Designing a minibinder against a Balneolaceae PadR domain

The target is a Balneolaceae protein containing the N-terminal domain of a PadR transcription regulator, and the sequence may cover only one domain of it. The binder has 74 residues. All structures and binding effects described here are computational predictions rather than measurements.

Target sequence: MKLLTRTEEFILLAVWKLRDDAYSIPIQEKLNEITDKDWSLGGIYMPLERLEKRGFLKSQLSDSTPERGGRQKRIYSLTPSGKEALHHAYEVQQAIWQGVPQLLFGGN

Starting design: NNEEEAEEEANEPFDPEFAAGLAKRMRELYEEEGIDNVLNFISGVSPRSKHYPPLLGVAEALLALDARRRAAAQ

The starting design meets the target with three helices. The binder's second helix sets F18, L22 and L29 along a stretch of the target that includes L41, Y45 and M46, while binder R25 pairs with target E49 and E52, and binder E28 with target R74. From the third helix, binder N37, N40 and F41 gather around target L41. The first helix and the loop after it offer acidic side chains to target R50 and K53. Each design below makes one edit to the binder and is compared with the running best, initially this starting design.

1. With F18→Y, in the second helix, binding to the target probably improves. Phenylalanine lies against target M46, E49 and R50. Tyrosine keeps that seat and adds hydrogen bonds to the M46 backbone and to R50, suggesting that a ring with a polar tip suits this partly greasy, partly charged surface. The edit is carried forward.

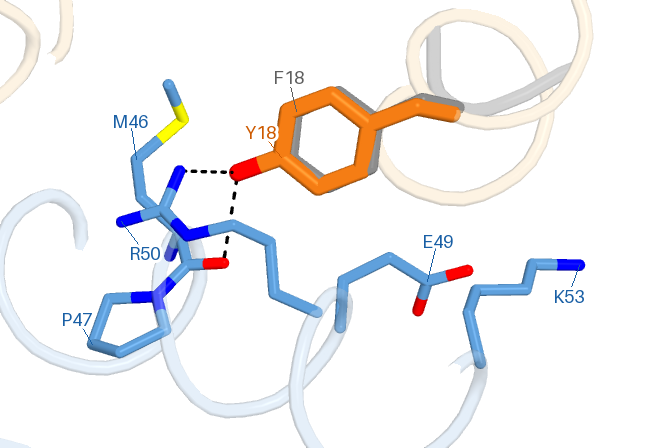
F18→Y beside target M46, E49 and R50, with the old side chain in gray, the new one in orange and target residues in blue. Here and below, any dashes link polar atoms that lie close in one sampled model; only those that persist from model to model count as bonds in the text.

2. For F41→I, in the third helix, predicted binding falls sharply. Phenylalanine covers target L41, G42 and Y45, and its backbone hydrogen-bonds to that of G42. The isoleucine variant cannot be placed reliably on the target. A shorter, branched side chain plausibly fails to replace the flat ring over the exposed glycine. F41 stays.

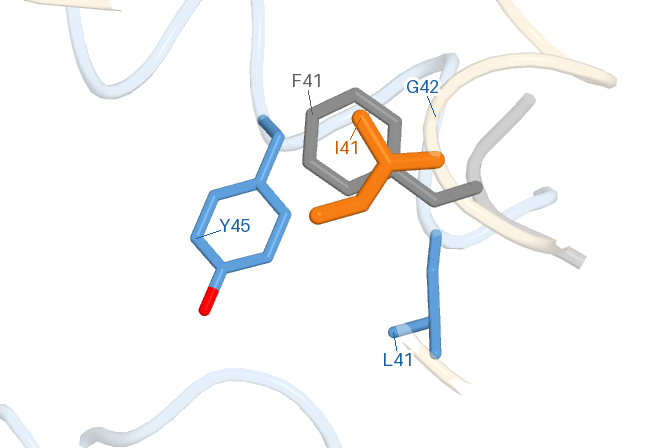
F41→I with target L41, G42 and Y45.

3. If the binder acquires E12→L, in the loop after the first helix, the complex is expected to be less stable. Glutamate forms a salt bridge with target R50, whereas leucine only grazes it. The likely cost is a charge pair given up with little hydrophobic contact in return, and E12 is kept.

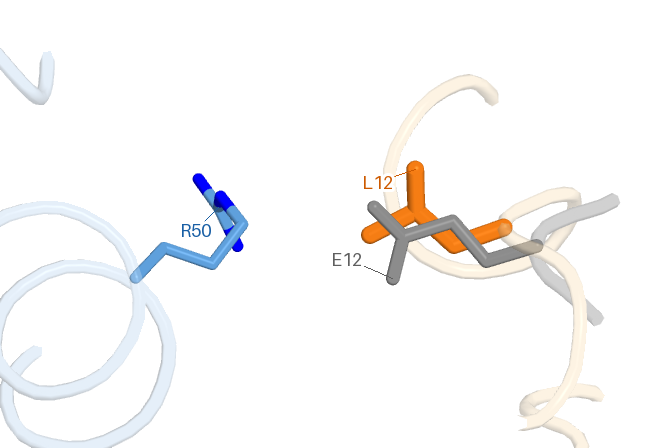
E12→L with target R50.

4. The predicted affinity of V45→L, just past the third helix, comes out far behind the running best. Valine rests against target M46, and leucine reaches target G42 as well, but binder L29 loses touch with target Y45. The extra bulk may pry the neighbouring surfaces apart, so a new contact need not be a net gain. Valine remains.

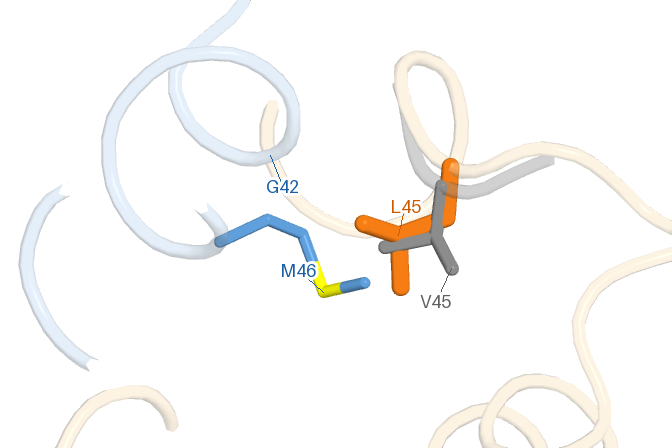
V45→L with target G42 and M46.

5. If E28→R goes ahead in the second helix, the running best is predicted to remain much the better binder. Glutamate lies along target R74 and forms a salt bridge with it. With arginine, no dependable arrangement of the complex emerges. Repulsion is a reasonable explanation, particularly as binder K24 and R25 already bring positive charge near target R74. The edit is dropped.

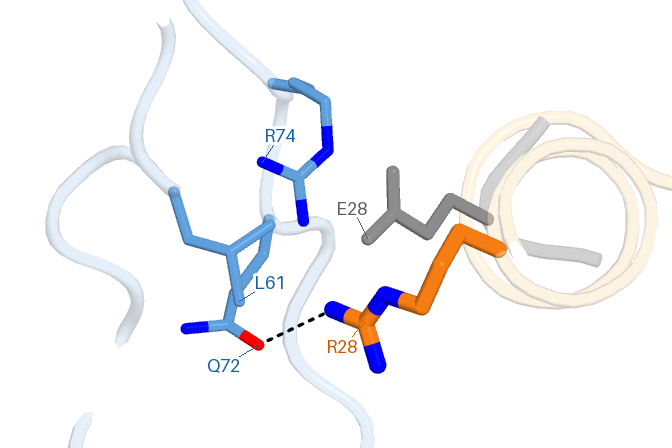
E28→R with target L61, Q72 and R74.

6. With G44→D, in the third helix, binding probably deteriorates badly. Glycine skims target S40, G42 and G43, and the aspartate variant has no trustworthy modelled position. Glycine may be valuable here for the room it leaves: where two backbones pass closely, a charged side chain is hard to accommodate. G44 is retained.

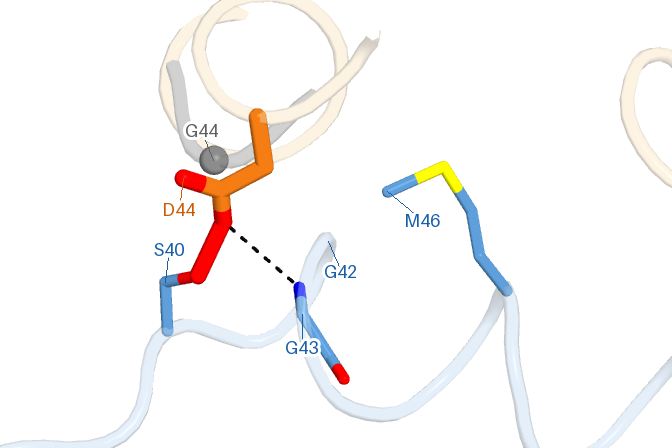
G44→D with target S40, G42 and G43.

7. For L29→Y, in the second helix, predicted binding drops steeply. Leucine touches both target L41 and Y45, while tyrosine holds only Y45. Binder R25 also loses its packing against target Y45, and binder E28 its packing against target R74. Despite new contacts elsewhere, the larger ring appears to unsettle the helix's fit, and leucine stays.

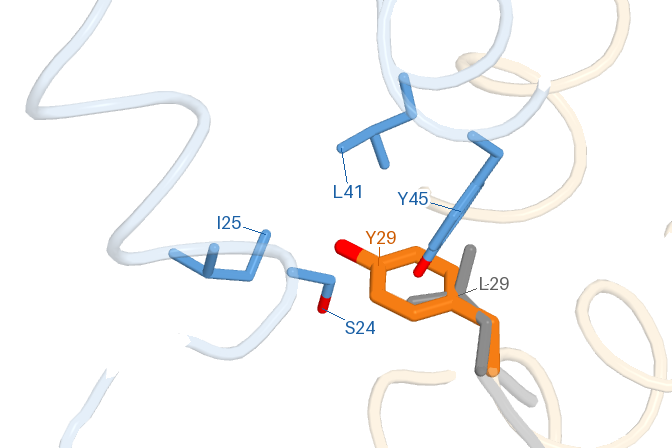
L29→Y with target I25, L41 and Y45.

8. Should the binder take on Y18→W, in the second helix, the modelled complex becomes much less stable. Tryptophan still meets target M46, E49 and R50 and hydrogen-bonds to the M46 backbone, but lacks tyrosine's bond to R50. Phenylalanine lacks that bond too, so the bulk of the double ring may be part of the trouble. Tyrosine is kept.

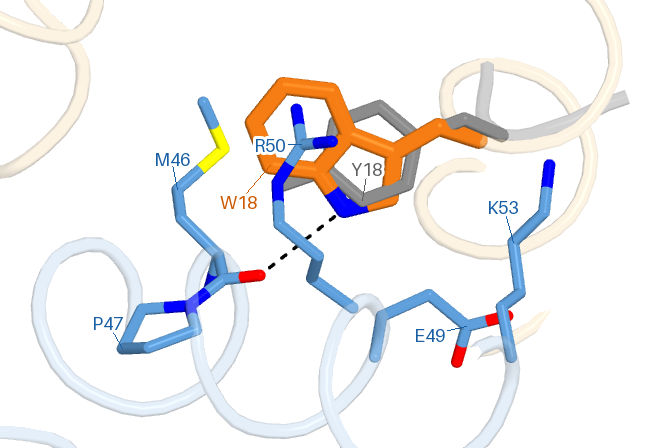
Y18→W with target M46, E49 and R50.

9. The computed affinity of E5→Y, in the first helix, comes out about even with the running best. Glutamate touches and hydrogen-bonds to target T7. Tyrosine gives up the bond and spreads across target T7, E8 and P47. Broader packing seems roughly to offset the lost polar contact, and the edit is not adopted.

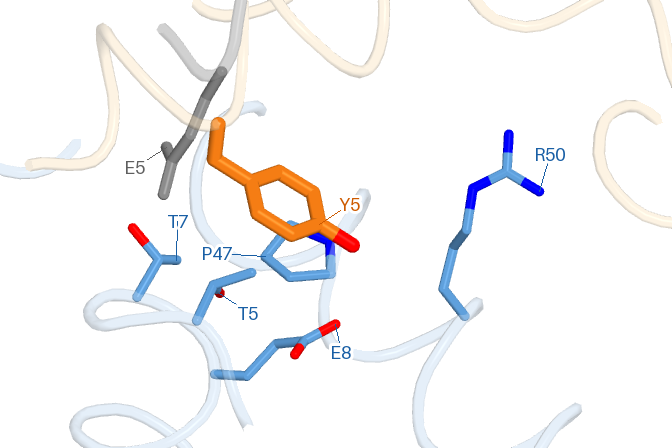
E5→Y with target T7, E8 and P47.

10. With N40→Q in the third helix, the running best is expected to bind far better than the variant. Asparagine sits against target L41 and hydrogen-bonds to its backbone. Glutamine, one carbon longer, still touches L41 but bonds to target Q28 instead, and binder F41 loses its contact with target L41. The shorter amide apparently has the reach this backbone site needs, so N40 stays.

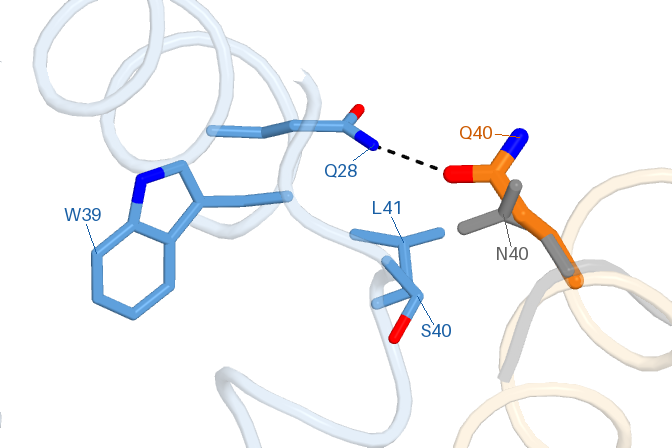
N40→Q with target Q28 and L41.

11. With E9→Q, in the first helix, binding probably improves. Although this glutamate pairs with target R50 in the starting design, in the running best it only brushes R50 and M46. Glutamine settles against target M46, and binder E4 gains contact with target T5 and R6. Hydrogen bonds from binder E5 to target T7 and binder Y18 to target R50 are lost. A neutral amide may sit more comfortably beside methionine, letting the helix reseat. Q9 joins Y18 in the running best.

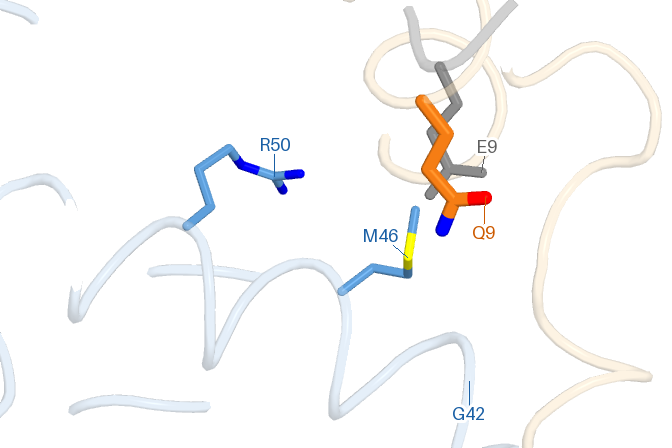
E9→Q with target M46 and R50.

12. For Q9→D, at the same first-helix position, predicted binding goes down. Aspartate loses target M46 and finds no lasting partner, while binder E4 lets go of target T5 and R6. The hydrogen bond from binder Y18 to target R50 returns, evidently without compensating. A short, charged side chain seems ill suited to reaching the methionine, and Q9 is kept.

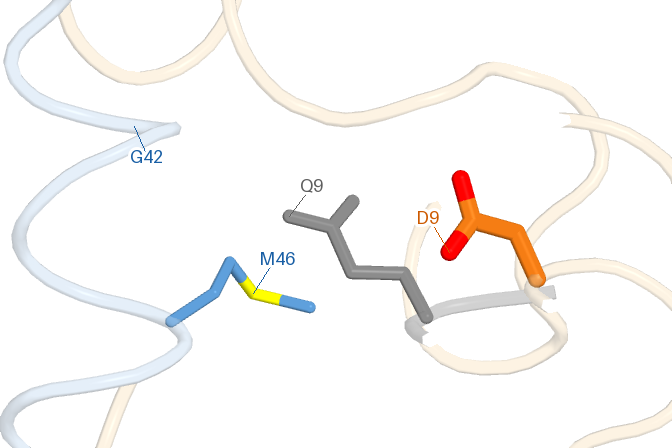
Q9→D with target G42 and M46.

13. If the current running best acquires E28→R in its second helix, the complex is expected to be far less stable. The salt bridge to target R74 disappears, and arginine makes only glancing contact with target L61. Binder E32 and E33 also lose their packing against target K73 and I25, respectively. As in design 5, reversing the charge opposite an arginine is the likely cause. E28 remains.

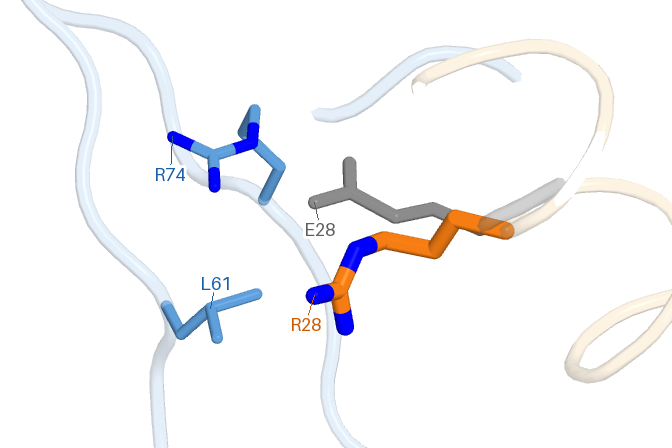
E28→R with target L61 and R74.

14. The predicted affinity of Q9→W, in the first helix, comes out behind the running best. Tryptophan lies against target R50 instead of M46, and binder E4 loses its hydrogen bonds to the target backbone at R6 and T7. Of the residues tried here, only glutamine sits firmly against M46, which suggests that fit matters more than size. It stays.

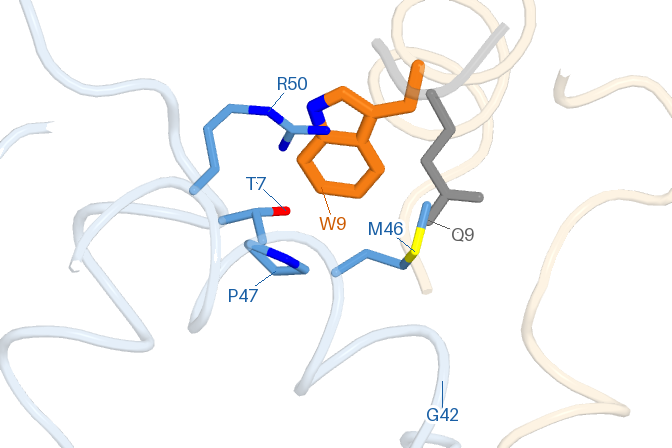
Q9→W with target M46 and R50.

15. If E32→S goes ahead in the second helix, the running best is predicted to be outperformed. Glutamate leans on target K73 and makes a backbone hydrogen bond with target R71. Serine gives up the packing but has backbone hydrogen bonds with both R71 and K73. A small side chain may let this target loop draw closer, even though an acid looks the natural partner for it. S32 is carried forward with Q9 and Y18.

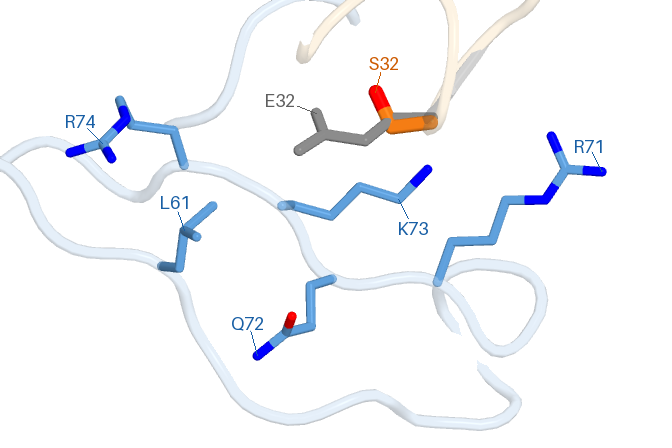
E32→S with target R71, Q72 and K73.

16. With R25→Q, in the second helix, binding probably weakens. Arginine forms salt bridges with target E49 and E52, hydrogen-bonds to Y76 and lies against Y45 and R74. Glutamine keeps Y45 and hydrogen-bonds to E49 and Y76, but cannot form salt bridges. Those charge pairs seem to outweigh any repulsion from target R74, so R25 is retained.

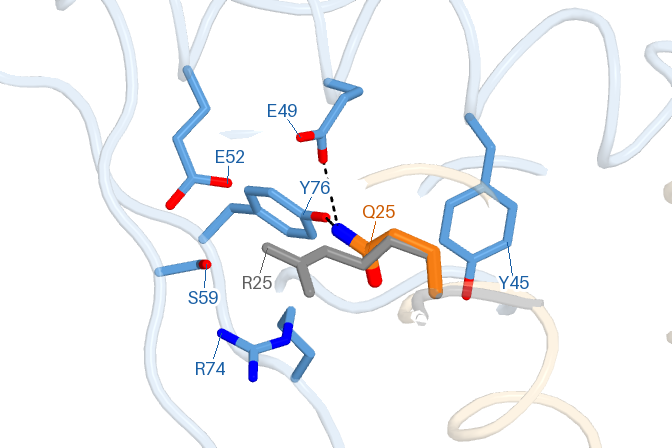
R25→Q with target Y45, E49, E52, R74 and Y76.

17. For Y18→K, in the second helix, predicted binding declines sharply. Tyrosine's contact with target M46, backbone hydrogen bond included, is lost. Lysine pairs with target E49, but brings positive charge near target R50, and binder R25 loses its own bridge to E49. The new salt bridge thus appears merely to displace an existing one while sacrificing the ring's packing. Y18 stays.

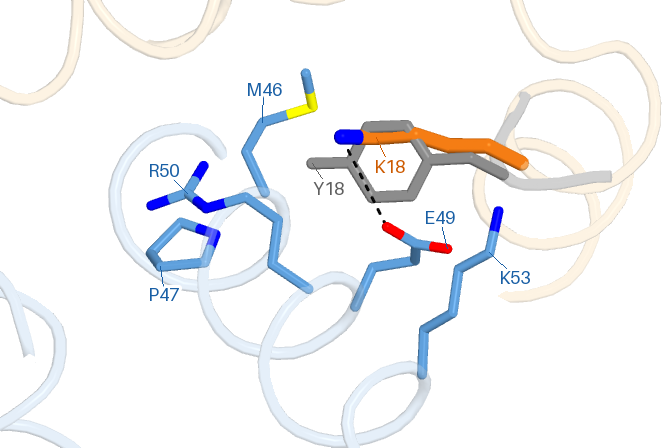
Y18→K with target M46, E49 and R50.

18. If the binder acquires N1→G, at its amino terminus, the complex is expected to be about as stable as before. Asparagine has only faint contact with target R6, T7, K37 and W39, and glycine likewise with T7 and K37. This end of the chain seems to contribute little, and the running best is unchanged.

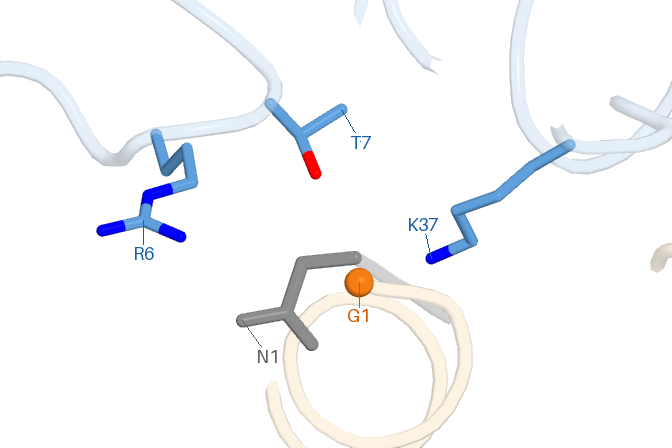
N1→G with target R6, T7 and K37.

19. The predicted affinity of S49→F, in the loop beyond the third helix, comes out far behind the running best. Serine just grazes target M46, and the phenylalanine variant yields no reliable model of the complex. So slight a contact does not explain the loss, though the ring may crowd the interface or distort the loop. Serine is kept.

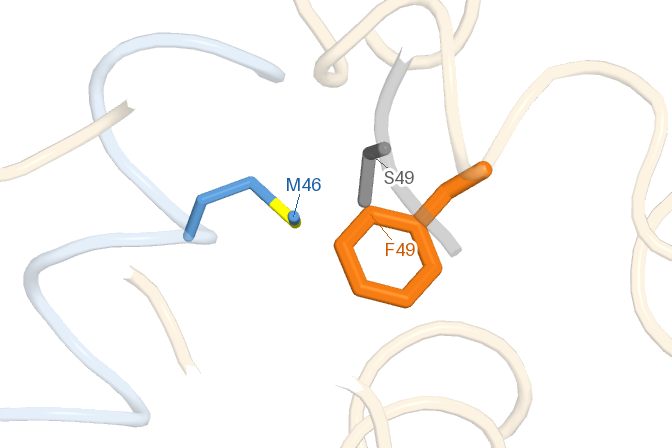
S49→F laid onto the earlier design's pose, with target M46.

The overall best is design 15, which carries E9→Q/F18→Y/E32→S. It is predicted to bind far better than the starting design, and its interface is modelled with confidence.

Final design: NNEEEAEEQANEPFDPEYAAGLAKRMRELYESEGIDNVLNFISGVSPRSKHYPPLLGVAEALLALDARRRAAAQ

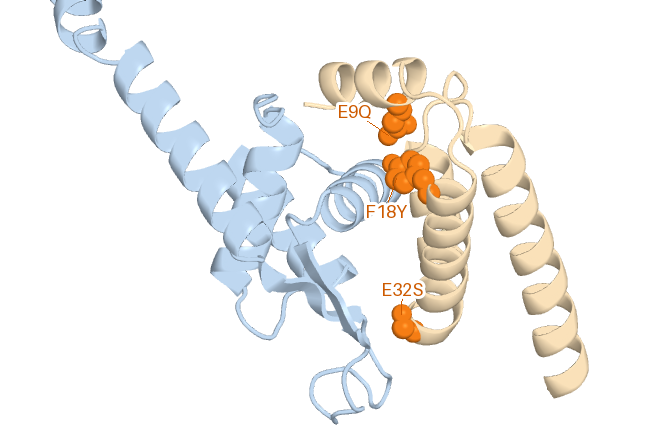
The whole final complex, with the target in pale blue, the binder in pale orange and the side chains that differ from the start as orange spheres.

What the predictions favor against this target is a closely fitted cover for its L41, G42, Y45 and M46. On the binder, that means phenylalanine at 41, leucine at 29 and valine at 45, with glycine at 44 to leave room and asparagine at 40 to reach the target backbone. Binder L22 also lies on this surface, though no edit tests it. Around target M46, the preferred binder residues are tyrosine at 18, a single ring with a hydrogen-bonding tip, and neutral glutamine at 9.

Around that centre, the predictions favor complementary charges: binder E12 opposite target R50, binder R25 opposite target E49 and E52, and binder E28 opposite target R74. Beside the target's R71 to K73 loop, a small serine at binder position 32 does better than glutamate. Binder positions 1 and 5 tolerate the edits tried.

The changes to avoid are larger side chains at binder positions 29, 40, 44, 45 and 49, replacing the ring at 41 with isoleucine, tryptophan or lysine at 18, aspartate or tryptophan at 9, and removing or reversing the paired charges at 12, 25 and 28.